Biochemist: What is the target, and what are we starting from?

Structural biologist: The target is a phosphopantetheine-binding protein from Betaproteobacteria, and the sequence shown may be only one domain of it. Proteins of this family carry their phosphopantetheine arm on a conserved serine.
Target: MDSIGLIREFLEERLGVAPETVVAEAPLGELGVDSLMMLELIFEFEDRFGVKLSKDLKSPRTVGEMVSLMDRLRSQQP

Biochemist: The starting binder is an antibody Fv, a VH paired with a VL. I number each chain sequentially, from its first residue.
Starting binder: VH: EVQLVESGGGLVKPGGSLKLSCAASGFTFSDYGMSWVRQTPEKRLEWVAMILLTDDDKYYPDSVKGRFTISRDNAKNTLYLQMSSLRSEDTAMYYCARIGKYSALDYWGQGTLVTVSA VL: DIQMTQSPASQSASLGESVTITCLASQTIYKNLAWYQQKPGKSPQLLIYAADKLADGVPSRFSGSGSGTKFSFKISSLQAEDFVSYYCQQSATYRFTFGGGTKLEIK

This is the structural model for those sequences.
Amino acid sequence: MDSIGLIREFLEERLGVAPETVVAEAPLGELGVDSLMMLELIFEFEDRFGVKLSKDLKSPRTVGEMVSLMDRLRSQQP
Amino acid sequence: EVQLVESGGGLVKPGGSLKLSCAASGFTFSDYGMSWVRQTPEKRLEWVAMILLTDDDKYYPDSVKGRFTISRDNAKNTLYLQMSSLRSEDTAMYYCARIGKYSALDYWGQGTLVTVSA
Amino acid sequence: DIQMTQSPASQSASLGESVTITCLASQTIYKNLAWYQQKPGKSPQLLIYAADKLADGVPSRFSGSGSGTKFSFKISSLQAEDFVSYYCQQSATYRFTFGGGTKLEIK
């Protein structure tokens, strides 16, 4: 499953966001992702992919920025 | 194992101040948001403060905003609650809790009692 | 704020019976609901998160269901240690709110 698919699944389950509105240019804040929800989205990716998202993480502002972050972290796995 | 141990409660007069502490162990403290929750003598649970990973992410209900300050020292694995301008309705058992999946509070300390009485 | 209305406030039951406790949210909280158990003189302990997911180490006789505004918590085959207090909590926003609690008493 690609990173945008995981984000769509998470946002639908937690916030009821229609998956078709989750496109790269969409601002995460307009989809309802506040600081608490951002932390929990990050934890979901950590659990699912066995990555560690420590202090180098910059908070993405859009879905596309989150996808890029997640894709980068996944490509660093052996 | 995850442990949270609160301290600093006691008897205080209205208008007074107290600082509560919560010592955390058994997990990477800096990776988790933390909360203070109080239980009144009527056994109602009330959220009173939340802090995420940074000092800019602090939240309070209107009932304590301006009077209570949550803070954390990640080097000491310690959460704090500075309380001021205390009122009789602030009398409660104060719990430190860790924010887990779906923002459920997955671990709680044993609590520290705060009594505000003349 | 999101109000959580928990019912009943108290309930009597016998060992081996089943009970159901309800929480109603004043607006949709999707599945962002937790259930806690609190024994006398102890802090609350998490039983259920995400409305229906069992926390680690919690016996399978405990279960949760629901989404949106109506949620149920069920204890099947009541054991002596289950006759304590229970609370729901919504976490759909950072302004966490709790139900008023349910005290379960042995008949």
Where does it sit?

Structural biologist: On a mostly helical face. Target Leu36, Leu39 and Phe43 form its greasy part, with Phe10 and Leu15 also at the site. Around them are acids (Glu12, Glu13, Glu40, Glu44, Asp47) and bases (Arg14, Lys52, Lys55). VH covers the greasy part with Tyr32, Met50, Leu52 and Leu53, while VH Lys101 pairs with Asp47. VL Tyr30 and Asn32 work around Arg14, Leu15 and Gly16.

Biochemist: How far can I trust what you tell me about each mutant?

Structural biologist: Everything here is computed. A structure prediction model supplies the poses, and its own interface score, not an assay, decides how each mutant compares. Whether any of these antibodies really binds is unknown.

Biochemist: Take VH p.Ile99Leu with VL p.Phe96Trp. Ile99, in CDR-H3, lies near target Leu36 and Glu40 without firm contact, and Phe96, in CDR-L3, packs against Leu36. Does the mutant bind more tightly than the template?

Structural biologist: Yes, it is predicted to bind more tightly, so it becomes the template. The contacts don't say why. VH Leu99 only comes near Leu36, VL Trp96 has no steady contact, and two hydrogen bonds made by other binder residues disappear. The changes come as a pair, so neither earns the credit alone.

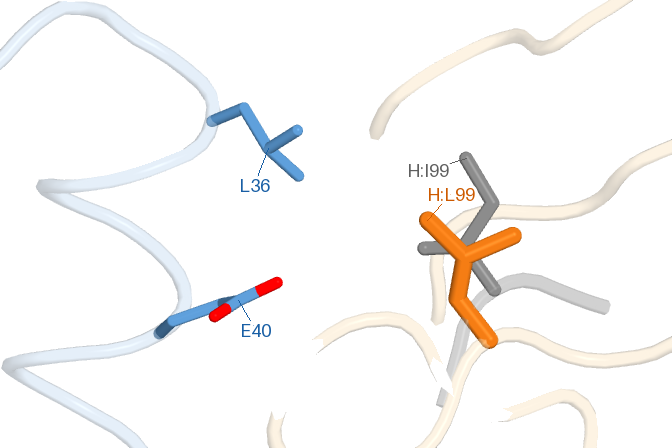
VH p.Ile99Leu near target Leu36 and Glu40, with the old side chain in gray, the new one in orange and the target's residues in blue. Throughout, dashed lines are the polar contacts of just the one model drawn; only those that persist from model to model count as bonds in the text.

Biochemist: Next, VH p.Asp31Tyr with VH p.Leu53Met. Asp31, in CDR-H1, forms salt bridges with target Lys52 and Lys55; Leu53, in CDR-H2, packs on Leu39. Is this mutant likely to be stickier?

Structural biologist: No, its predicted stickiness is about unchanged, and the template stays. VH Tyr31 gives up the charge pairing but lays its ring on Lys55, and Met53 still covers Leu39. VL Tyr94 also picks up contacts with Asp34 and Leu36. Probably the new packing makes up for the lost charges.

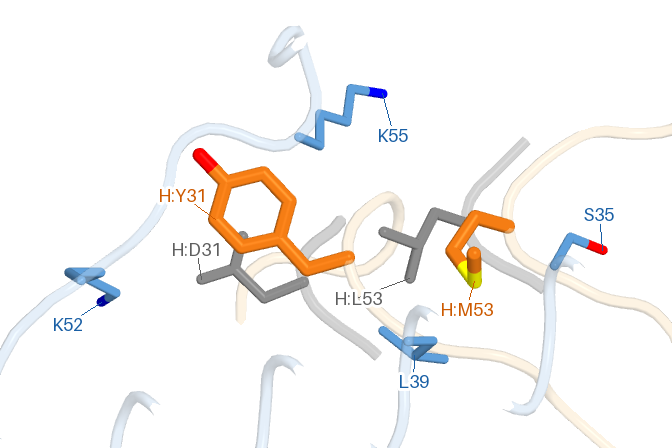
VH p.Asp31Tyr and p.Leu53Met, with target Ser35, Leu39, Lys52 and Lys55.

Biochemist: What about VH p.Leu52Ile with VH p.Ser103Glu? Leu52 packs on target Ser35 and Leu36. Ser103, in CDR-H3, hydrogen-bonds to Arg14 and Glu40, and its backbone also bonds to Glu40. Would ordering it give me a better binder?

Structural biologist: No, the model expects an equivalent binder, and the template stays. VH Ile52 keeps Leu36 but loses Ser35. VH Glu103 gains a salt bridge with Arg14, yet it also sits close to Glu40, which carries the same charge. That attraction and repulsion may roughly cancel.

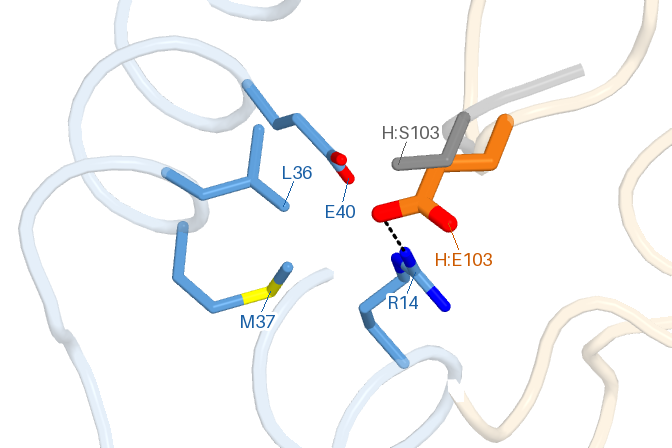
VH p.Ser103Glu, with target Arg14, Leu36, Met37 and Glu40.

Biochemist: Now VH p.Asp31Gln with VL p.Ser91Tyr. Asp31 still has its salt bridges to target Lys52 and Lys55, and the backbone of VL Ser91, in CDR-L3, bonds to Arg14. Does this one bind more tightly?

Structural biologist: No; predicted binding is far weaker, and the template stays. VH Gln31 only hovers near Leu39 and the two lysines. VL Tyr91 keeps the backbone bond and adds packing on Arg14, but VH Tyr102 and Ser103 lose their own contacts with that arginine. Gln31 offers the lysines neither a negative charge nor a ring, which may be part of the problem, though the pair can't be separated.

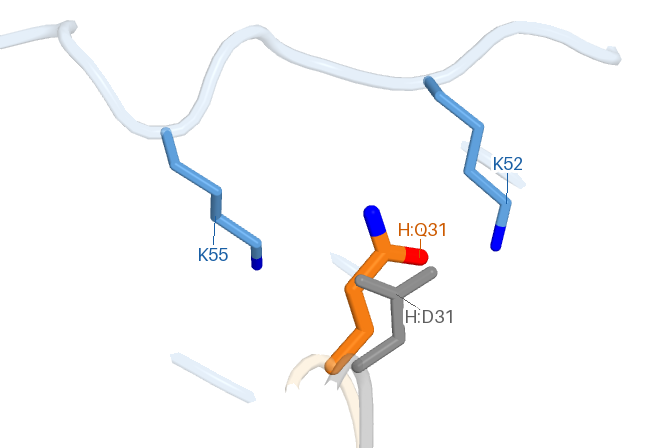
VH p.Asp31Gln, with target Lys52 and Lys55.

Biochemist: A single change, then: VH p.Tyr102Arg. Tyr102, in CDR-H3, hydrogen-bonds to target Glu13 and packs on Arg14. Is the mutant likely to be stickier?

Structural biologist: Yes, it is predicted to be stickier, and it becomes the template. VH Arg102 forms salt bridges with Glu13 and Glu44 and packs on Phe10. VH Ser103 loses its bond to Arg14 and its backbone bond to Glu40. The likely reason is charge: a positive side chain suits a spot between two acids.

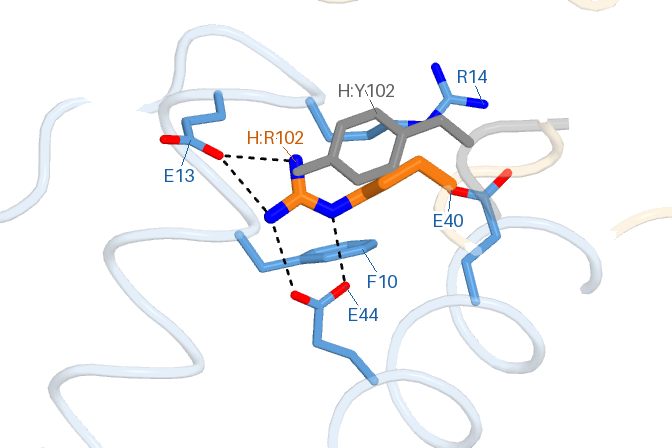
VH p.Tyr102Arg, with target Phe10, Glu13, Arg14, Glu40 and Glu44.

Biochemist: Next, VH p.Leu99Ile with VL p.Tyr30Arg. Leu99 lies near target Leu36 and Phe43, and Tyr30, in CDR-L1, packs on Leu15 and Gly16. Would I get a better binder?

Structural biologist: No, an equivalent one by prediction, so the template stays. VH Ile99 remains near Phe43, and VL Arg30 packs on the same two residues as the tyrosine did. VH Ser103 regains its bonds to Arg14 and Glu40, while VL Lys31 and Lys53 lose contacts with Glu13. Those gains and losses plausibly offset each other.

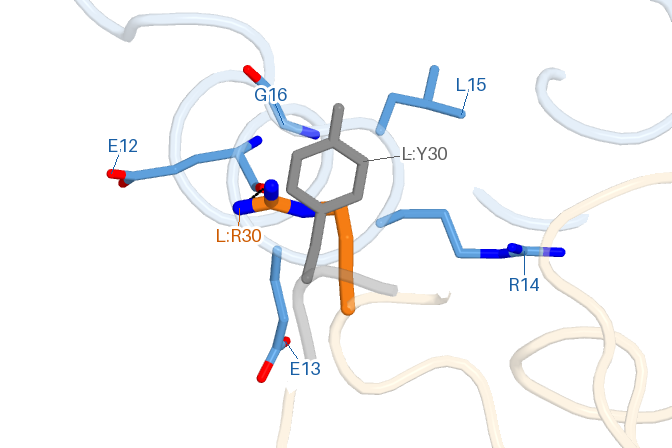
VL p.Tyr30Arg, with target Glu12, Glu13, Arg14, Leu15 and Gly16.

Biochemist: Then VH p.Arg102His with VL p.Asn32Gly. Arg102 holds target Glu13, Glu44 and Phe10. Asn32, in CDR-L1, packs on Arg14 and hydrogen-bonds to its side chain and backbone. Does the mutant bind more tightly?

Structural biologist: No; binding is predicted to be weaker, and the template stays. VH His102 turns to Arg14 and loses both acids, and VL Gly32 is merely near Arg14. Histidine is a much weaker positive charge than arginine, and glycine has no side chain to bond with, so either change could contribute.

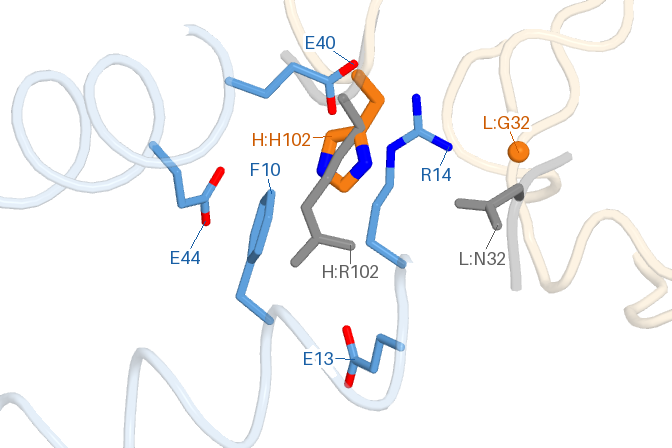
VH p.Arg102His and VL p.Asn32Gly, with target Phe10, Glu13, Arg14, Glu40 and Glu44.

Biochemist: VL p.Tyr94Ser on its own? Tyr94, in CDR-L3, has no steady contact with the target in the template. Is the mutant likely to be stickier?

Structural biologist: No, it is likely unchanged by prediction, and the template stays. Ser94 doesn't touch the target either, which fits a position with little direct say in binding.

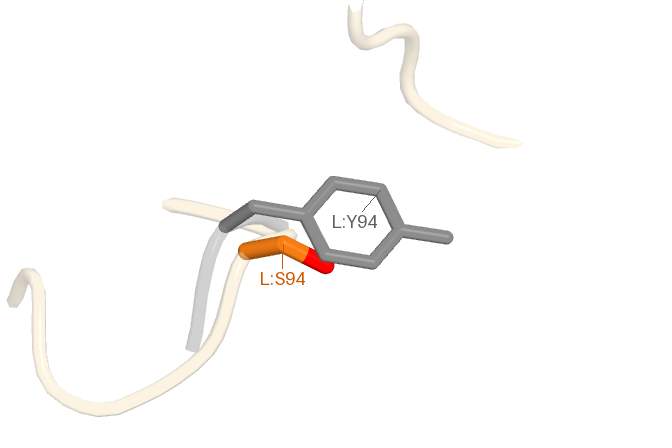
VL p.Tyr94Ser, with no target residue close enough to be drawn.

Biochemist: What of VH p.Gly33His with VH p.Asp57Ser? Gly33, in CDR-H1, is close to target Leu39, and Asp57, in CDR-H2, is close to Ser35; neither makes firm contact. Would ordering this give me a better binder?

Structural biologist: No, the prediction is an equivalent binder, and the template stays. VH His33 now packs on Leu36 and Leu39, while Ser57 touches nothing steadily. Elsewhere, VH Asp31 loses its salt bridge with Lys55 and Leu52 its packing on Ser35. The added packing probably only pays for those losses.

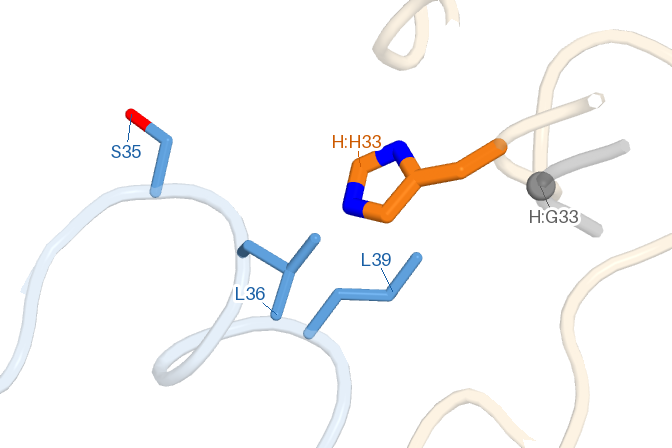
VH p.Gly33His, with target Ser35, Leu36 and Leu39.

Biochemist: VH p.Tyr32Asp with VH p.Leu53Ile, then. Tyr32, in CDR-H1, packs on target Phe43, and Leu53 on Leu39. Does this mutant bind more tightly?

Structural biologist: No; predicted binding is weaker, and the template stays. VH Asp32 has no steady contact, whereas Ile53 still packs on Leu39. Ser103 regains bonds to Arg14 and Glu40, but that isn't enough. A small charged group is a poor replacement for a ring against Phe43, so I suspect position 32, without proof from a paired mutant.

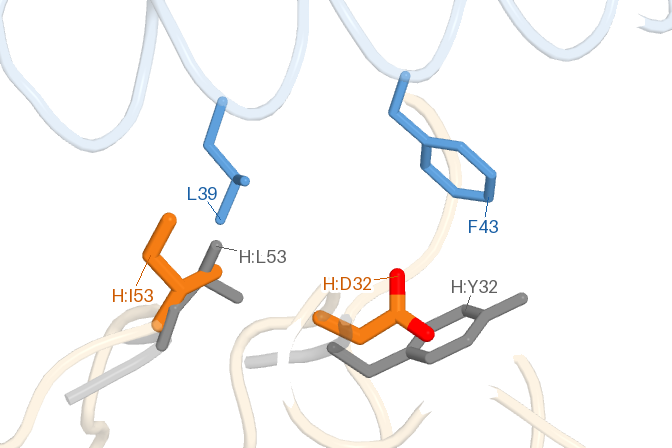
VH p.Tyr32Asp and p.Leu53Ile, with target Leu39 and Phe43.

Biochemist: Now VL p.Tyr30Leu with VL p.Tyr94Ser. Tyr30 packs on target Leu15 and Gly16, and Tyr94 touches nothing steadily. Is it likely to be stickier?

Structural biologist: Yes, it is predicted to be stickier, and it becomes the template. VL Leu30 packs on Leu15, and VH Asp57 gains a hydrogen bond to Ser35, although VL Lys31 and Lys53 lose contacts with Glu13. Since p.Tyr94Ser alone changed little in the same template, the gain points to position 30. A compact greasy side chain probably suits Leu15.

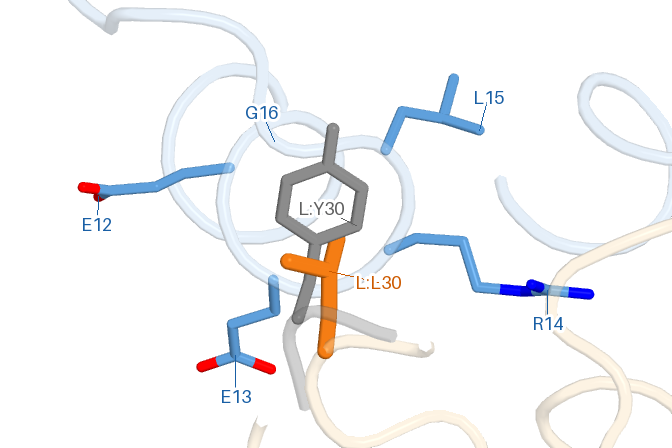
VL p.Tyr30Leu, with target Glu12, Glu13, Arg14, Leu15 and Gly16.

Biochemist: VH p.Arg102Gly alone? Arg102 has its salt bridges with target Glu13 and Glu44 and its packing on Phe10. Would I get a better binder?

Structural biologist: No, a far worse one by prediction, and the template stays. VH Gly102 only comes near Arg14 and Glu40. VL Lys53 gains a salt bridge with Glu13, but that doesn't rescue the mutant. The simplest reading is that glycine removes both the charge and the packing.

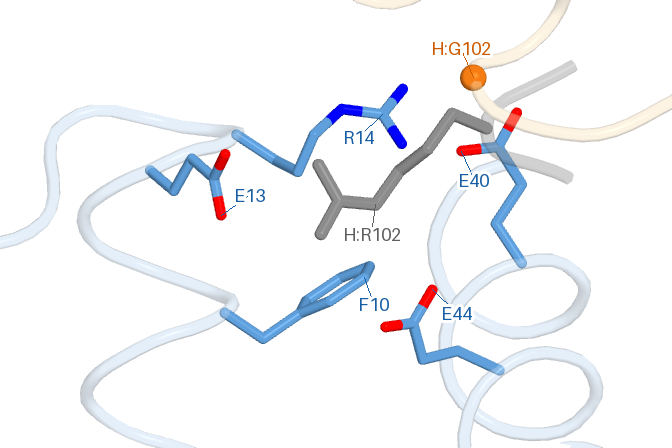
VH p.Arg102Gly, with target Phe10, Glu13, Arg14, Glu40 and Glu44.

Biochemist: And VH p.Gly33Pro with VL p.Asn32Arg? Gly33 sits near target Leu39, and Asn32 packs on and hydrogen-bonds to Arg14. Does the mutant bind more tightly?

Structural biologist: No; binding is predicted to be far weaker, and the template stays. VL Arg32 makes a salt bridge with Glu40 but gives up Arg14, and VH Pro33 only nears Leu39 and Phe43. VH Tyr32 loses Phe43, Lys101 loses Asp47, and Arg102 ends up beside Arg14, a like charge. Crowding positive charge around Arg14 may hurt, but the proline could be equally to blame.

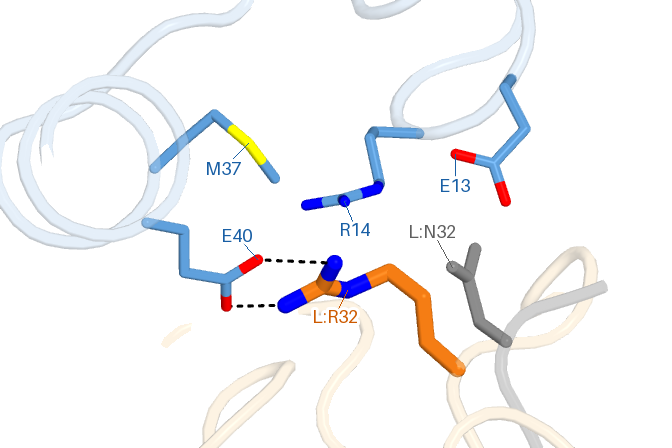
VL p.Asn32Arg, with target Glu13, Arg14, Met37 and Glu40.

Biochemist: Next, VH p.Ser103Gly with VL p.Leu30Asn. Ser103 hydrogen-bonds to target Glu40, and Leu30 packs on Leu15. Is this mutant likely to be stickier?

Structural biologist: No, it is likely much less sticky by prediction, and the template stays. VH Gly103 still reaches Glu40, through its backbone. VL Asn30 lies near Glu13, Arg14, Leu15 and Gly16 without gripping any of them. A polar side chain is a poor match for Leu15, though losing the serine may matter too.

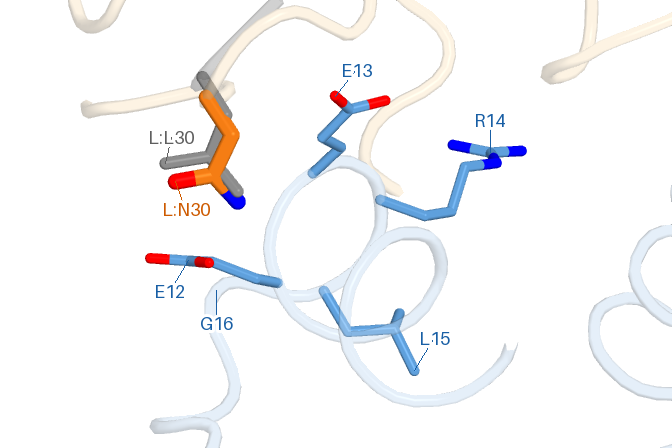
VL p.Leu30Asn, with target Glu12, Glu13, Arg14, Leu15 and Gly16.

Biochemist: Finally, VH p.Tyr32Ser with VH p.Leu99Tyr. Tyr32 packs on target Phe43, and Leu99 lies near Leu36 and Phe43. Would ordering it give me a better binder?

Structural biologist: No, the model expects a far worse binder, and the template stays. Neither VH Ser32 nor Tyr99 makes steady contact. VL Trp96 now packs on Leu36 and VH Ser103 regains bonds, yet Asp57 loses Ser35. Serine is too small to replace the ring on Phe43, but the bulkier Tyr99 may share the blame.

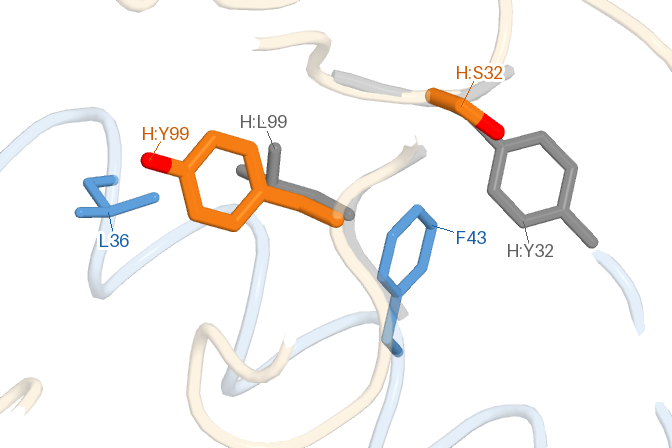
VH p.Tyr32Ser and p.Leu99Tyr, with target Leu36 and Phe43.

Biochemist: So which design is best overall?

Structural biologist: The one carrying VH p.Ile99Leu and p.Tyr102Arg with VL p.Tyr30Leu, p.Tyr94Ser and p.Phe96Trp. It is predicted to bind far better than the starting antibody, with a confidently modelled interface.
Final binder: VH: EVQLVESGGGLVKPGGSLKLSCAASGFTFSDYGMSWVRQTPEKRLEWVAMILLTDDDKYYPDSVKGRFTISRDNAKNTLYLQMSSLRSEDTAMYYCARLGKRSALDYWGQGTLVTVSA VL: DIQMTQSPASQSASLGESVTITCLASQTILKNLAWYQQKPGKSPQLLIYAADKLADGVPSRFSGSGSGTKFSFKISSLQAEDFVSYYCQQSATSRWTFGGGTKLEIK

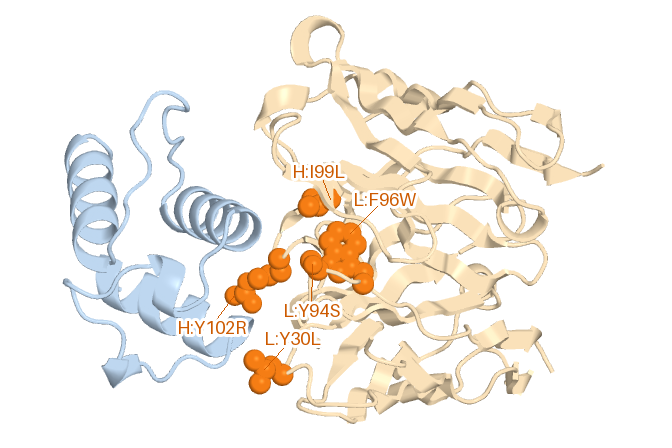
The whole final complex, with the target in pale blue, the binder in pale orange and the side chains that differ from the start as orange spheres.

Biochemist: What does this target want from a binder?

Structural biologist: The predictions favor a positive, long side chain at VH 102, where arginine reaches target Glu13 and Glu44; this is the clearest lesson, because single changes show both the gain with arginine and the large loss with glycine. They favor a greasy side chain at VL 30 against Leu15: leucine does best, arginine in place of tyrosine is about neutral, and asparagine appears in a much worse pair.

At VH 32, keep the aromatic ring on Phe43, since both pairs that remove it do worse. VH 52 and 53 need greasy side chains over Leu36 and Leu39, but leucine isn't the only one that may serve. At VL 32, asparagine suits Arg14, and both pairs that replace it lose ground. VH Asp31 pairs well with Lys52 and Lys55; tyrosine may substitute, while glutamine looks risky. VH Lys101 opposite Asp47 was never varied, but its charge fits.

Avoid extra positive charge beside Arg14, and be wary of proline at VH 33 or tyrosine at VH 99. Those last warnings come from paired changes, so hold them loosely.